The target is a catechol 2,3-dioxygenase-like lactoylglutathione lyase family enzyme.

Target sequence: MKLARVILFTGQIEAMSKFYGDVLGLKKIVTNETGWQEFAAGGARIALHSGPSSPGRKGPKIVFHAKDVAALRETLVARGASFGKVRQGEMFCLCDGKDPDGNPIQLSDR

Starting antibody Fv, numbered sequentially along each chain: VH: EVQLVQSGAEVKKPGSSVKVSCKASGYTFTGDVMHWVRQAPGQGLEWIGEIDVESDETWYNQKFKDRATLTVDKSTSTAYMELSSLRSEDTAVYYCARESFGSTPEEVSNIWGQGTLVTVSS VL: DIQMTQSPSSVSASVGDRVTITCKASQGISKYLAWYQQKPGKSPKLLIYAAHYLQSGVPSRFSDSGSGTDFTLTISSLQPEDFATYFCQQDYDTPDTFGGGTKVEIK

Predicted starting complex, target first:
């Protein structure tokens, strides 16, 4: 069983598409469907579907792997993302952010 | 508006513990981080640690990790900082501070509680 | 830990003066520096976050400059309400660390 995609419902699909495509740099997958947009995220996809958003407070959190969390934070913040400081754990580091709908996202080296 | 109201001043003996509360009220952007910072009389600021309000994950300044415990009660929107094995040099004003991030750098907010004086004397 | 060295420790100034405060990080912190104002008996107030993002309600006479390790807070024309202690804080990496503070006093 493989994760095919995660679907985010959004009332602002243009802003969300710009965030995942232009700001995060995920490759846009052209579908020519109104109210639907997909992005490549490794072996799975992140999809945006027009509709009311319901951002999670405790989850789900979308985590993007980064070999160098501090360097990726720097790059994405320069493109307009907001990520908090790098938090150092014993075995990994991470930083947390949000998309335009307030959905939690994270950069992590684990 | 978000407001942070801390518990009242405390006088403690060396070797005891103190637990300071910080109650949040107002409009809620949850997913925030609650910081704890102290200021000894006439001194600068020293970060104790932080807690993610949603996940309960904690990050401590190494100086305090064996003595400090940060917790949150989500049902009352109250954060707690407990400091054990108190010494005279722990005499300080203890602040909670809520940091909230939006999706852009302009959307960062930072709200401080009024401070709690903890005096450690024999 | 990233150490923040702030200077001067105090400055005596008059209303209308330009005041400059410097902060130096022990390693590069990019632009992840905040400036706070603290008046006696009060909690700190955030003035500028992540270098250059002036907080709502903070007068435009406050500005900053710098990147990497060397940072400056400038008050272009000091007002009576600006007599306070100012300190910097890095928000690059854990643990959070603060400068020692600069007390701005009336001359």
């Amino acid at each position: 069983m493989k994760l095919a995609r995660v679907i985010l419902f959004t009332g602002q699909i243009e802003a969300m598409s710009k965030f995942y495509g232009d700001v995060l740099g995920l490759k846009k997958i052209v579908t020519n469907e109104t109210g639907w947009q997909e992005f490549a995220a490794g072996g799975a996809r992140i999809a945006l579907h027009s509709g009311p958003s319901s951002p999670g407070r405790k989850g789900p959190k979308i985590v993007f792997h980064a070999k160098d969390v501090a360097a990726l934070r720097e790059t994405l913040v320069a493109r307009g993302a907001s990520f908090g400081k790098v938090r150092q754990g014993e075995m990994f580091c991470l930083c947390d952010g949000k998309d335009p709908d307030g959905n939690p996202i994270q950069l992590s080296d684990r | 508006e978000v407001q942070l109201v801390q518990s009242g001043a405390e006088v403690k003996k060396p070797g005891s513990s103190v637990k300071v509360s910080c109650k949040a009220s107002g409009y809620t952007f949850t997913g925030d981080v609650m910081h704890w910072v102290r200021q000894a009389p006439g001194q600068g600021l020293e970060w104790i640690g932080e807690i993610d309000v949603e996940s309960d994950e904690t990050w401590y300044n190494q100086k305090f990790k064996d003595r400090a415990t940060l917790t949150v009660d989500k049902s009352t929107s109250t954060a707690y900082m407990e400091l054990s094995s108190l010494r005279s040099e722990d005499t300080a004003v203890y602040y909670c501070a809520r940091e909230s991030f939006g999706s852009t750098p302009e959307e960062v907010s930072n709200i401080w509680g009024q401070g709690t004086l903890v005096t450690v004397s024999s | 830990d990233i150490q923040m060295t702030q200077s001067p420790s105090s400055v005596s100034a008059s209303v209308g003066d330009r005041v400059t405060i410097t902060c130096k990080a022990s390693q590069g912190i990019s632009k992840y520096l905040a400036w706070y104002q603290q008046k006696p008996g009060k909690s700190p107030k955030l003035l500028i976050y992540a270098a250059h993002y002036l907080q709502s309600g903070v007068p435009s006479r406050f500005s900053d400059s710098g990147s990497g390790t060397d940072f400056t807070l400038t008050i272009s024309s000091l007002q009576p309400e600006d007599f306070a202690t100012y300190f910097c804080q890095q928000d690059y990496d854990t643990p959070d660390t603060f400068g020692g503070g600069t007390k701005v006093e009336i001359k």

All structures and effects on binding described here come from computational prediction, not from measurement.

## Mutant 1

What happens when heavy-chain T30S removes a methyl group from CDR-H1?

Predicted binding is essentially unchanged. Threonine rests against target R57, and the smaller serine does the same, so the methyl group appears to add little. The starting design remains the parent sequence, the best so far and the base for the next mutant.

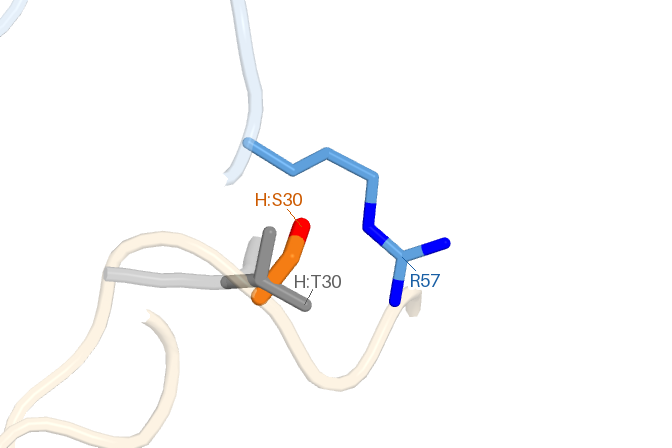
Heavy-chain T30S beside target R57, with the old side chain in gray, the new one in orange and the target in blue. These views use one predicted model apiece and draw its polar contacts as dashes; the description keeps to bonds found in a majority of the models.

## Mutant 2

How does heavy-chain E50L, which trades an acid for a hydrocarbon in CDR-H2, affect binding?

It is predicted to impair binding severely. The glutamate forms salt bridges with two basic target residues, K85 and R87, and with leucine the antibody can no longer be placed reliably on the target. Leucine can pair with neither charge, which is the likely cause. Heavy-chain E50 stays.

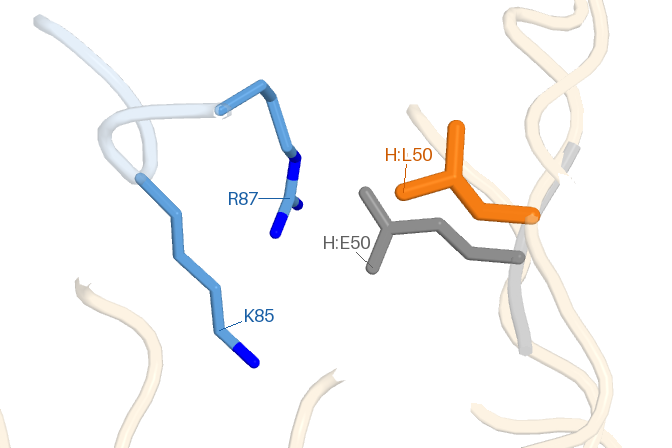
Heavy-chain E50L with target K85 and R87.

## Mutant 3

What follows when light-chain Y32F takes the hydroxyl off an aromatic ring in CDR-L1?

The substitution is predicted to improve binding. Tyrosine lies against target R73 and hydrogen-bonds to E74. Phenylalanine gives up that bond but packs against R73, E74 and V77 on the target helix. This patch probably suits a nonpolar ring, since valine and the carbon stems of charged side chains offer a greasy surface. Y32F joins the parent sequence.

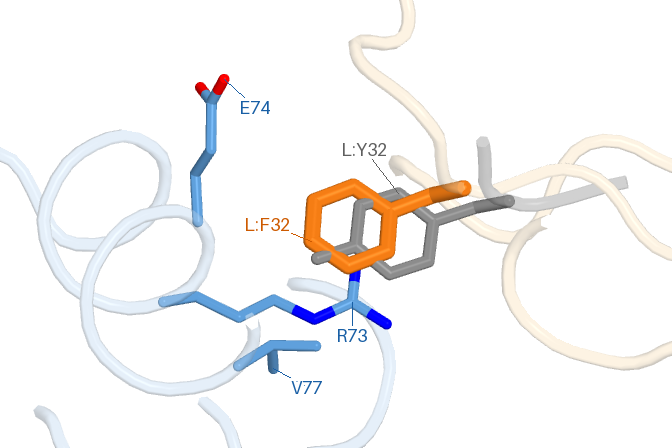
Light-chain Y32F with target R73, E74 and V77.

## Mutant 4

What is the effect of neutralizing a CDR-H2 acid with heavy-chain E54Q?

Binding is predicted to stay about the same. Glutamate touches target R57 and forms a salt bridge with it, whereas glutamine leans on neighboring K58. The bridge may be worth little, as is common when water competes for the charges, or the new contact may offset its loss. The substitution is not kept.

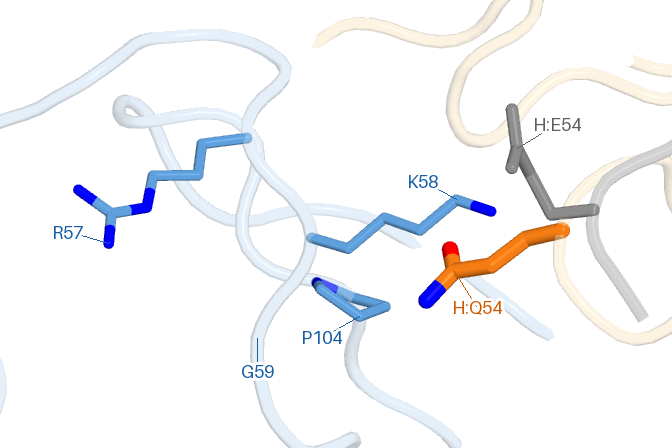
Heavy-chain E54Q with target R57, K58, G59 and P104.

## Mutant 5

How does the design respond when heavy-chain G102S adds a small side chain to CDR-H3?

This is predicted to impair binding. Position 102 keeps its backbone hydrogen bond to target S82, but adjacent heavy-chain S103 loses its backbone-to-backbone bond with that residue, and heavy-chain W59 parts from target F92 and L94. New contacts with target F19 and F83 apparently do not compensate. Glycine may allow a loop shape that seats the wider interface better, and it is retained.

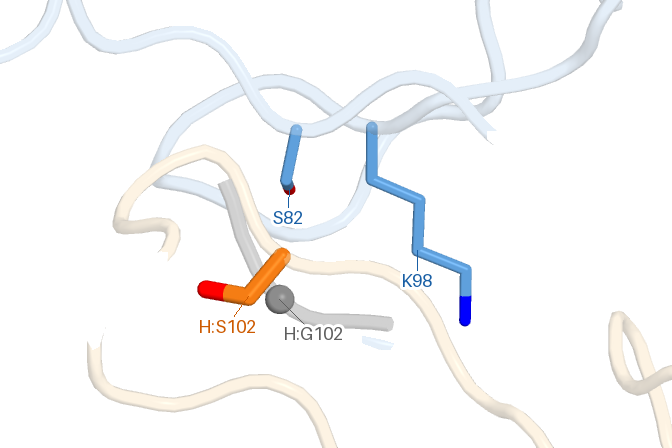
Heavy-chain G102S with target S82 and K98.

## Mutant 6

What comes of placing a branched nonpolar side chain in CDR-L1 with light-chain S30I?

The change is predicted to impair binding greatly. Serine sits against target E74 and hydrogen-bonds to it, while the isoleucine mutant has no well-defined docking arrangement. A bulkier side chain that cannot donate a hydrogen bond is plausibly a poor neighbor for this carboxylate. The parent sequence keeps its serine.

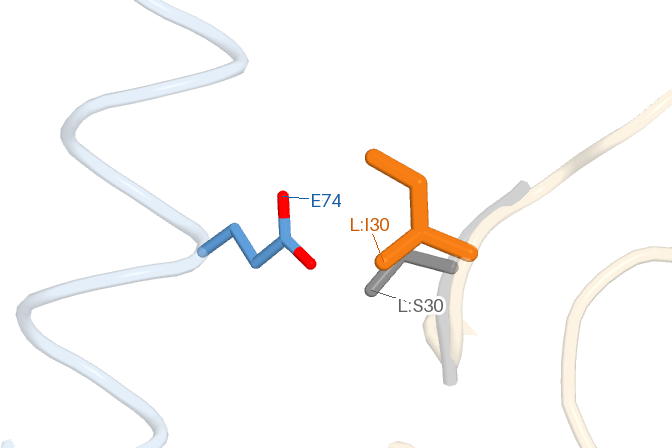
Light-chain S30I with target E74.

## Mutant 7

What do heavy-chain E50Q in CDR-H2 and heavy-chain G102E and V108T in CDR-H3 do together?

They are predicted to impair binding sharply, leaving no dependable model of the complex. In the parent sequence, E50 pairs with target K85 and R87, G102 bonds through its backbone to target S82, and V108 only grazes that serine. Losing the charge at 50 and the glycine at 102 are both reasonable suspects given the earlier single substitutions, but their shares cannot be separated. None of the three is kept.

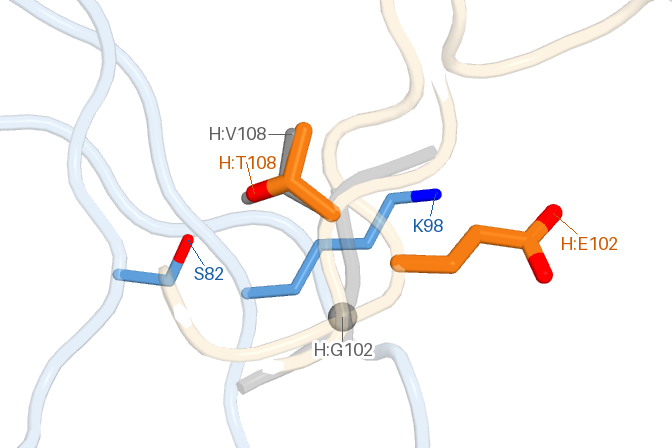
Heavy-chain G102E and V108T, superimposed on the parent pose, with target S82 and K98.

## Mutant 8

How does a mutant combining heavy-chain V33Q and G102S with light-chain F32Q fare?

The trio is predicted to impair binding by a wide margin, and its position on the target is uncertain. Heavy-chain V33 in CDR-H1 ordinarily just brushes target R87, while light-chain F32 covers target R73, E74 and V77. Replacing that ring with an amide may sacrifice the helix packing, on top of a G102S substitution that is unfavorable alone. The role of V33Q is unknown, and the parent sequence stands.

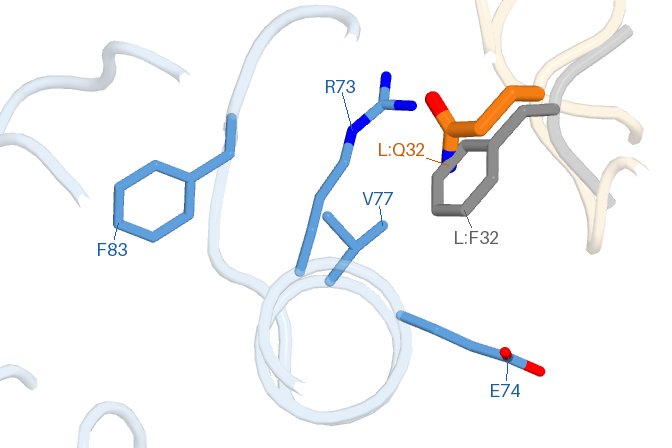
Light-chain F32Q, overlaid on the parent pose, with target R73, E74, V77 and F83.

## Mutant 9

What does a longer polar side chain do in heavy-chain T30Q?

It makes no appreciable difference to predicted binding. Glutamine only skims target R57, where threonine packs against it. Elsewhere, heavy-chain D52 is no longer close to the like-charged target D96, and heavy-chain W59 loses contact with target Q88. These shifts may cancel or may each be minor. Threonine stays in the parent sequence.

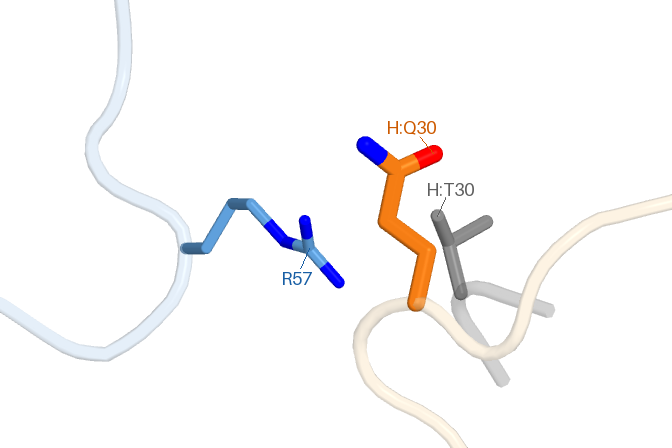
Heavy-chain T30Q with target R57.

## Mutant 10

What happens when heavy-chain W59N swaps an indole for a short amide in CDR-H2?

The swap is predicted to impair binding drastically. Tryptophan spans target R87, Q88, F92 and L94, and no convincing bound arrangement emerges with asparagine. A broad ring can lie along an arginine while reaching hydrophobic neighbors, a job for which asparagine is probably too small and polar. The tryptophan is retained.

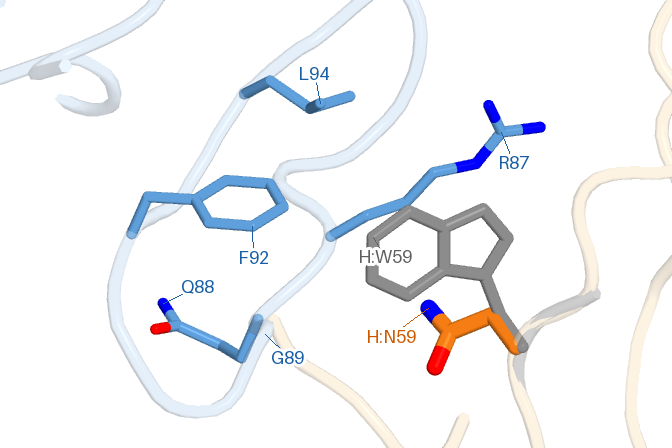
Heavy-chain W59N, placed on the parent pose, with target R87, Q88, G89, F92 and L94.

## Mutant 11

What is the combined effect of heavy-chain W59Y, G102N and S103L?

Together they are predicted to impair binding severely, and the mutant's contacts cannot be assigned with confidence. Tyrosine offers less surface than tryptophan, and asparagine restricts the backbone more than glycine. Leucine adds bulk where S103 fits against target D99 and P100 and bonds to the backbone of target S82. Any of these could contribute, so the result does not show whether tyrosine alone would serve at 59. All three are dropped.

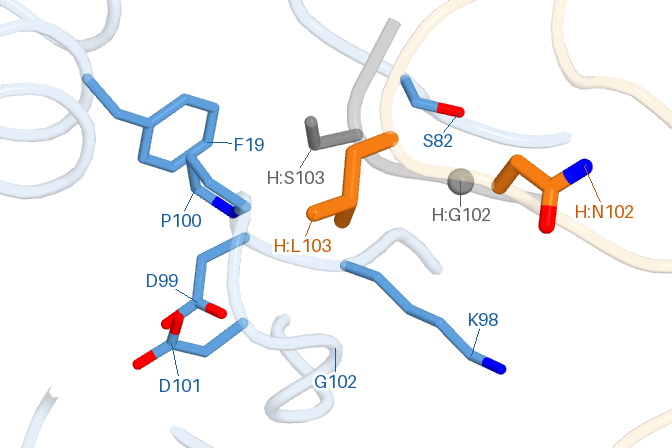
Heavy-chain S103L and G102N with target residues including F19, S82, K98, D99 and P100.

## Mutant 12

How does binding change when light-chain D93N turns a CDR-L3 acid into an amide?

The amide is predicted to improve binding. Aspartate touches and hydrogen-bonds to target Q88, while asparagine settles against target V86 instead. Heavy-chain W59 also loses its contact with target Q88. The contacts alone do not explain the gain, though it suggests that this position does not need a negative charge. D93N is carried forward alongside light-chain Y32F.

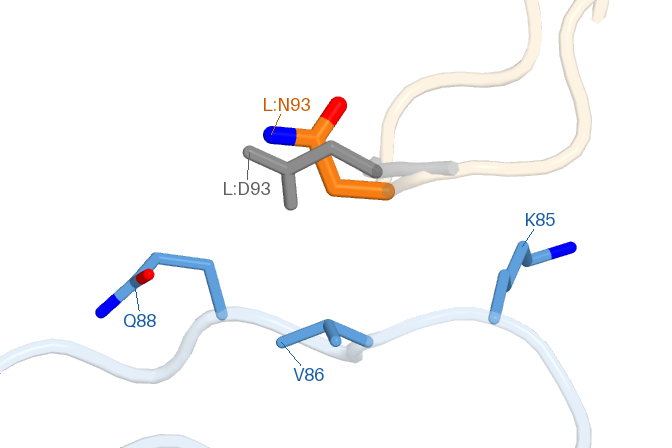
Light-chain D93N with target K85, V86 and Q88.

## Mutant 13

What does a large aromatic side chain bring to CDR-H1 in heavy-chain T30W?

Predicted binding holds level. Threonine has only a marginal contact with target R57 in the current parent sequence, and tryptophan finds no consistent partner. The backbone hydrogen bond from heavy-chain G31 to target K98 disappears without evident cost. Position 30 seems tolerant because it contributes little, and the parent sequence is unchanged.

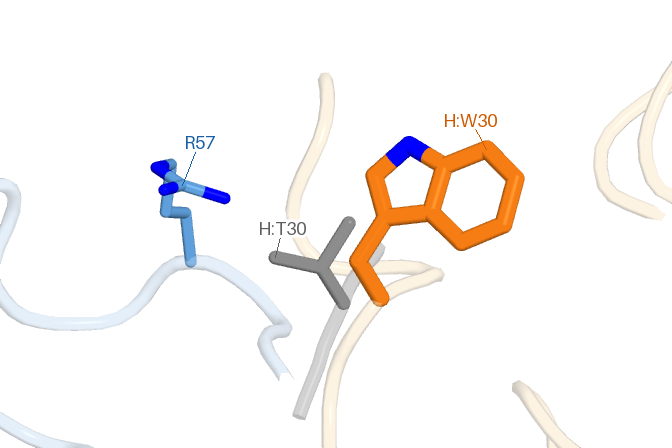
Heavy-chain T30W with target R57.

## Mutant 14

What results when heavy-chain T30W is combined with light-chain Y92Q and N93R in CDR-L3?

This combination is predicted to improve binding. Light-chain R93 keeps the packing against target V86 and adds a hydrogen bond to target Q88. Light-chain Q92 gives up tyrosine's contact with target A70 but preserves the backbone pairing with V86. Heavy-chain W30 hardly reaches target R57, and the bond from heavy-chain G31 to target K98 is again lost.

Because T30W alone is neutral, the gain probably involves the light-chain pair, perhaps through arginine's longer reach, but neither substitution is tested alone. All three enter the parent sequence.

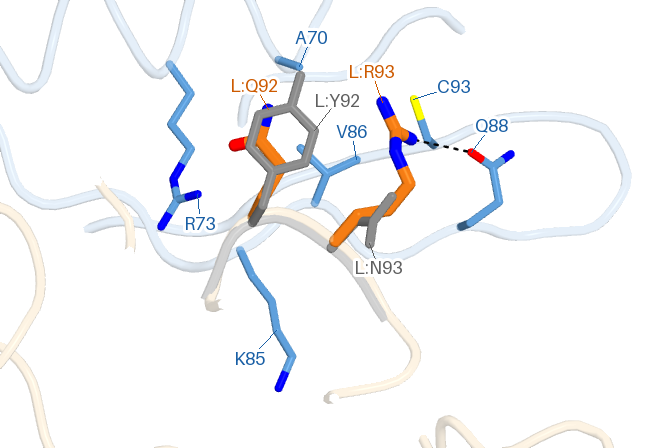
Light-chain Y92Q and N93R with target A70, R73, K85, V86, Q88 and C93.

## Mutant 15

What is the effect of adding an acid to CDR-H1 with heavy-chain V33E?

Little changes in predicted binding. Valine makes only glancing contact with target R87, whereas glutamate packs against it and forms a salt bridge. Heavy-chain G102 also gains a backbone hydrogen bond to target S82. Since R87 already pairs with heavy-chain E50, a second acid may only just repay the cost of shedding its water. V33E is not adopted.

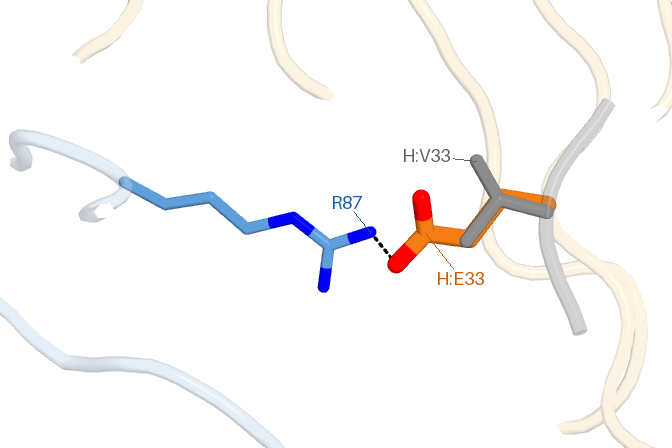
Heavy-chain V33E with target R87.

## Mutant 16

How do heavy-chain D32S and light-chain Q92Y and T94I act in combination?

The set is predicted to impair binding. In CDR-H1, D32S removes a salt bridge to target K98. In CDR-L3, T94I keeps the packing against target K85 and R87 and the backbone pairing with V86, but loses threonine's hydrogen bond to the target Q88 backbone.

The restored tyrosine touches target A70 and makes a backbone hydrogen bond to R73, and heavy-chain G31 bonds to target K98 again. The two lost polar contacts plausibly outweigh these gains, although no substitution is isolated. The parent sequence is kept.

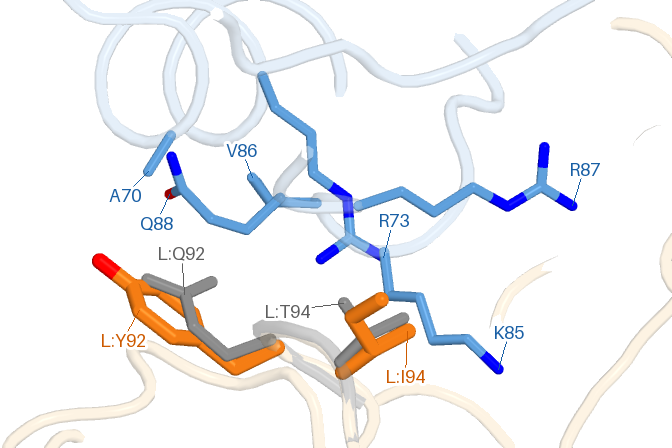
Light-chain T94I and Q92Y with target A70, R73, K85, V86, R87 and Q88.

## Mutant 17

What happens when heavy-chain E50R reverses a charge in CDR-H2?

The reversal is predicted to impair binding heavily, and it yields no trustworthy placement of the antibody. Arginine cannot replace glutamate's salt bridges to target K85 and R87 and would be expected to repel both. Together with the leucine mutant and the combination containing glutamine, this points to a need for negative charge here. Glutamate stays.

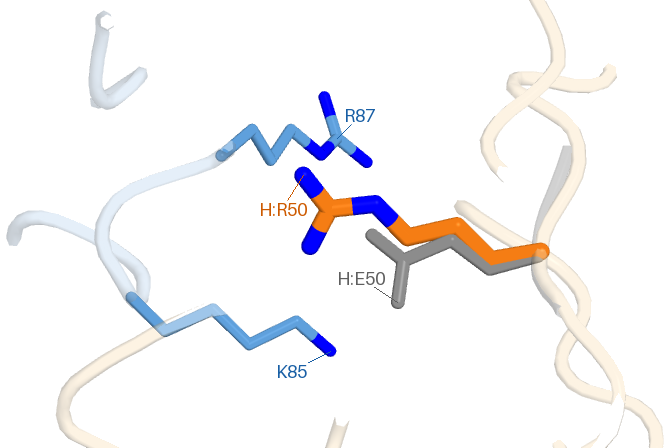
Heavy-chain E50R, superimposed on the parent pose, with target K85 and R87.

## What the predictions favor

The best design overall is mutant 14, which is predicted to bind far better than the start. It differs from the start by heavy-chain T30W and light-chain Y32F, Y92Q and D93R.

Final sequence: VH: EVQLVQSGAEVKKPGSSVKVSCKASGYTFWGDVMHWVRQAPGQGLEWIGEIDVESDETWYNQKFKDRATLTVDKSTSTAYMELSSLRSEDTAVYYCARESFGSTPEEVSNIWGQGTLVTVSS VL: DIQMTQSPSSVSASVGDRVTITCKASQGISKFLAWYQQKPGKSPKLLIYAAHYLQSGVPSRFSDSGSGTDFTLTISSLQPEDFATYFCQQDQRTPDTFGGGTKVEIK

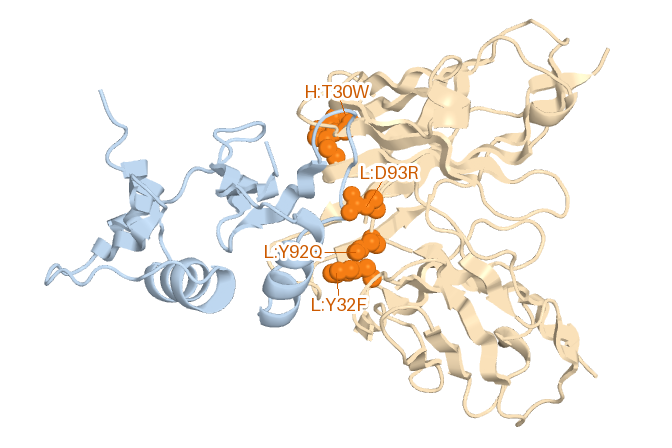
The whole final complex, with the target in pale blue, the antibody in pale orange and the side chains that differ from the start as orange spheres.

The predictions favor a binder anchored on the target strand from K85 to Q88. That means an acid at heavy-chain 50 to pair with target K85 and R87, and a broad aromatic at heavy-chain 59 to cover target R87, Q88 and L94. Light-chain 92 and 94 pair with the backbone of target V86, and light-chain D96, which is never varied, adds a salt bridge to K85. At light-chain 93, asparagine is preferred to aspartate, and arginine does better still in the company of Q92. The hydroxyl of light-chain T94 and the acid of heavy-chain D32 look worth keeping, though they are only changed together.

Against the target helix, the preference is for a nonpolar ring at light-chain 32 and a small hydrogen-bond donor at light-chain 30. Near target S82, it is for glycine at heavy-chain 102 and, less certainly, a small residue at 103.

The changes to avoid are removing or reversing the charge at heavy-chain 50, replacing heavy-chain W59 with a small polar residue, and adding bulk at heavy-chain 102 or light-chain 30. Heavy-chain 30, 33 and 54 tolerate the single substitutions tried, and even an extra salt bridge at 33 brings no clear gain in predicted binding.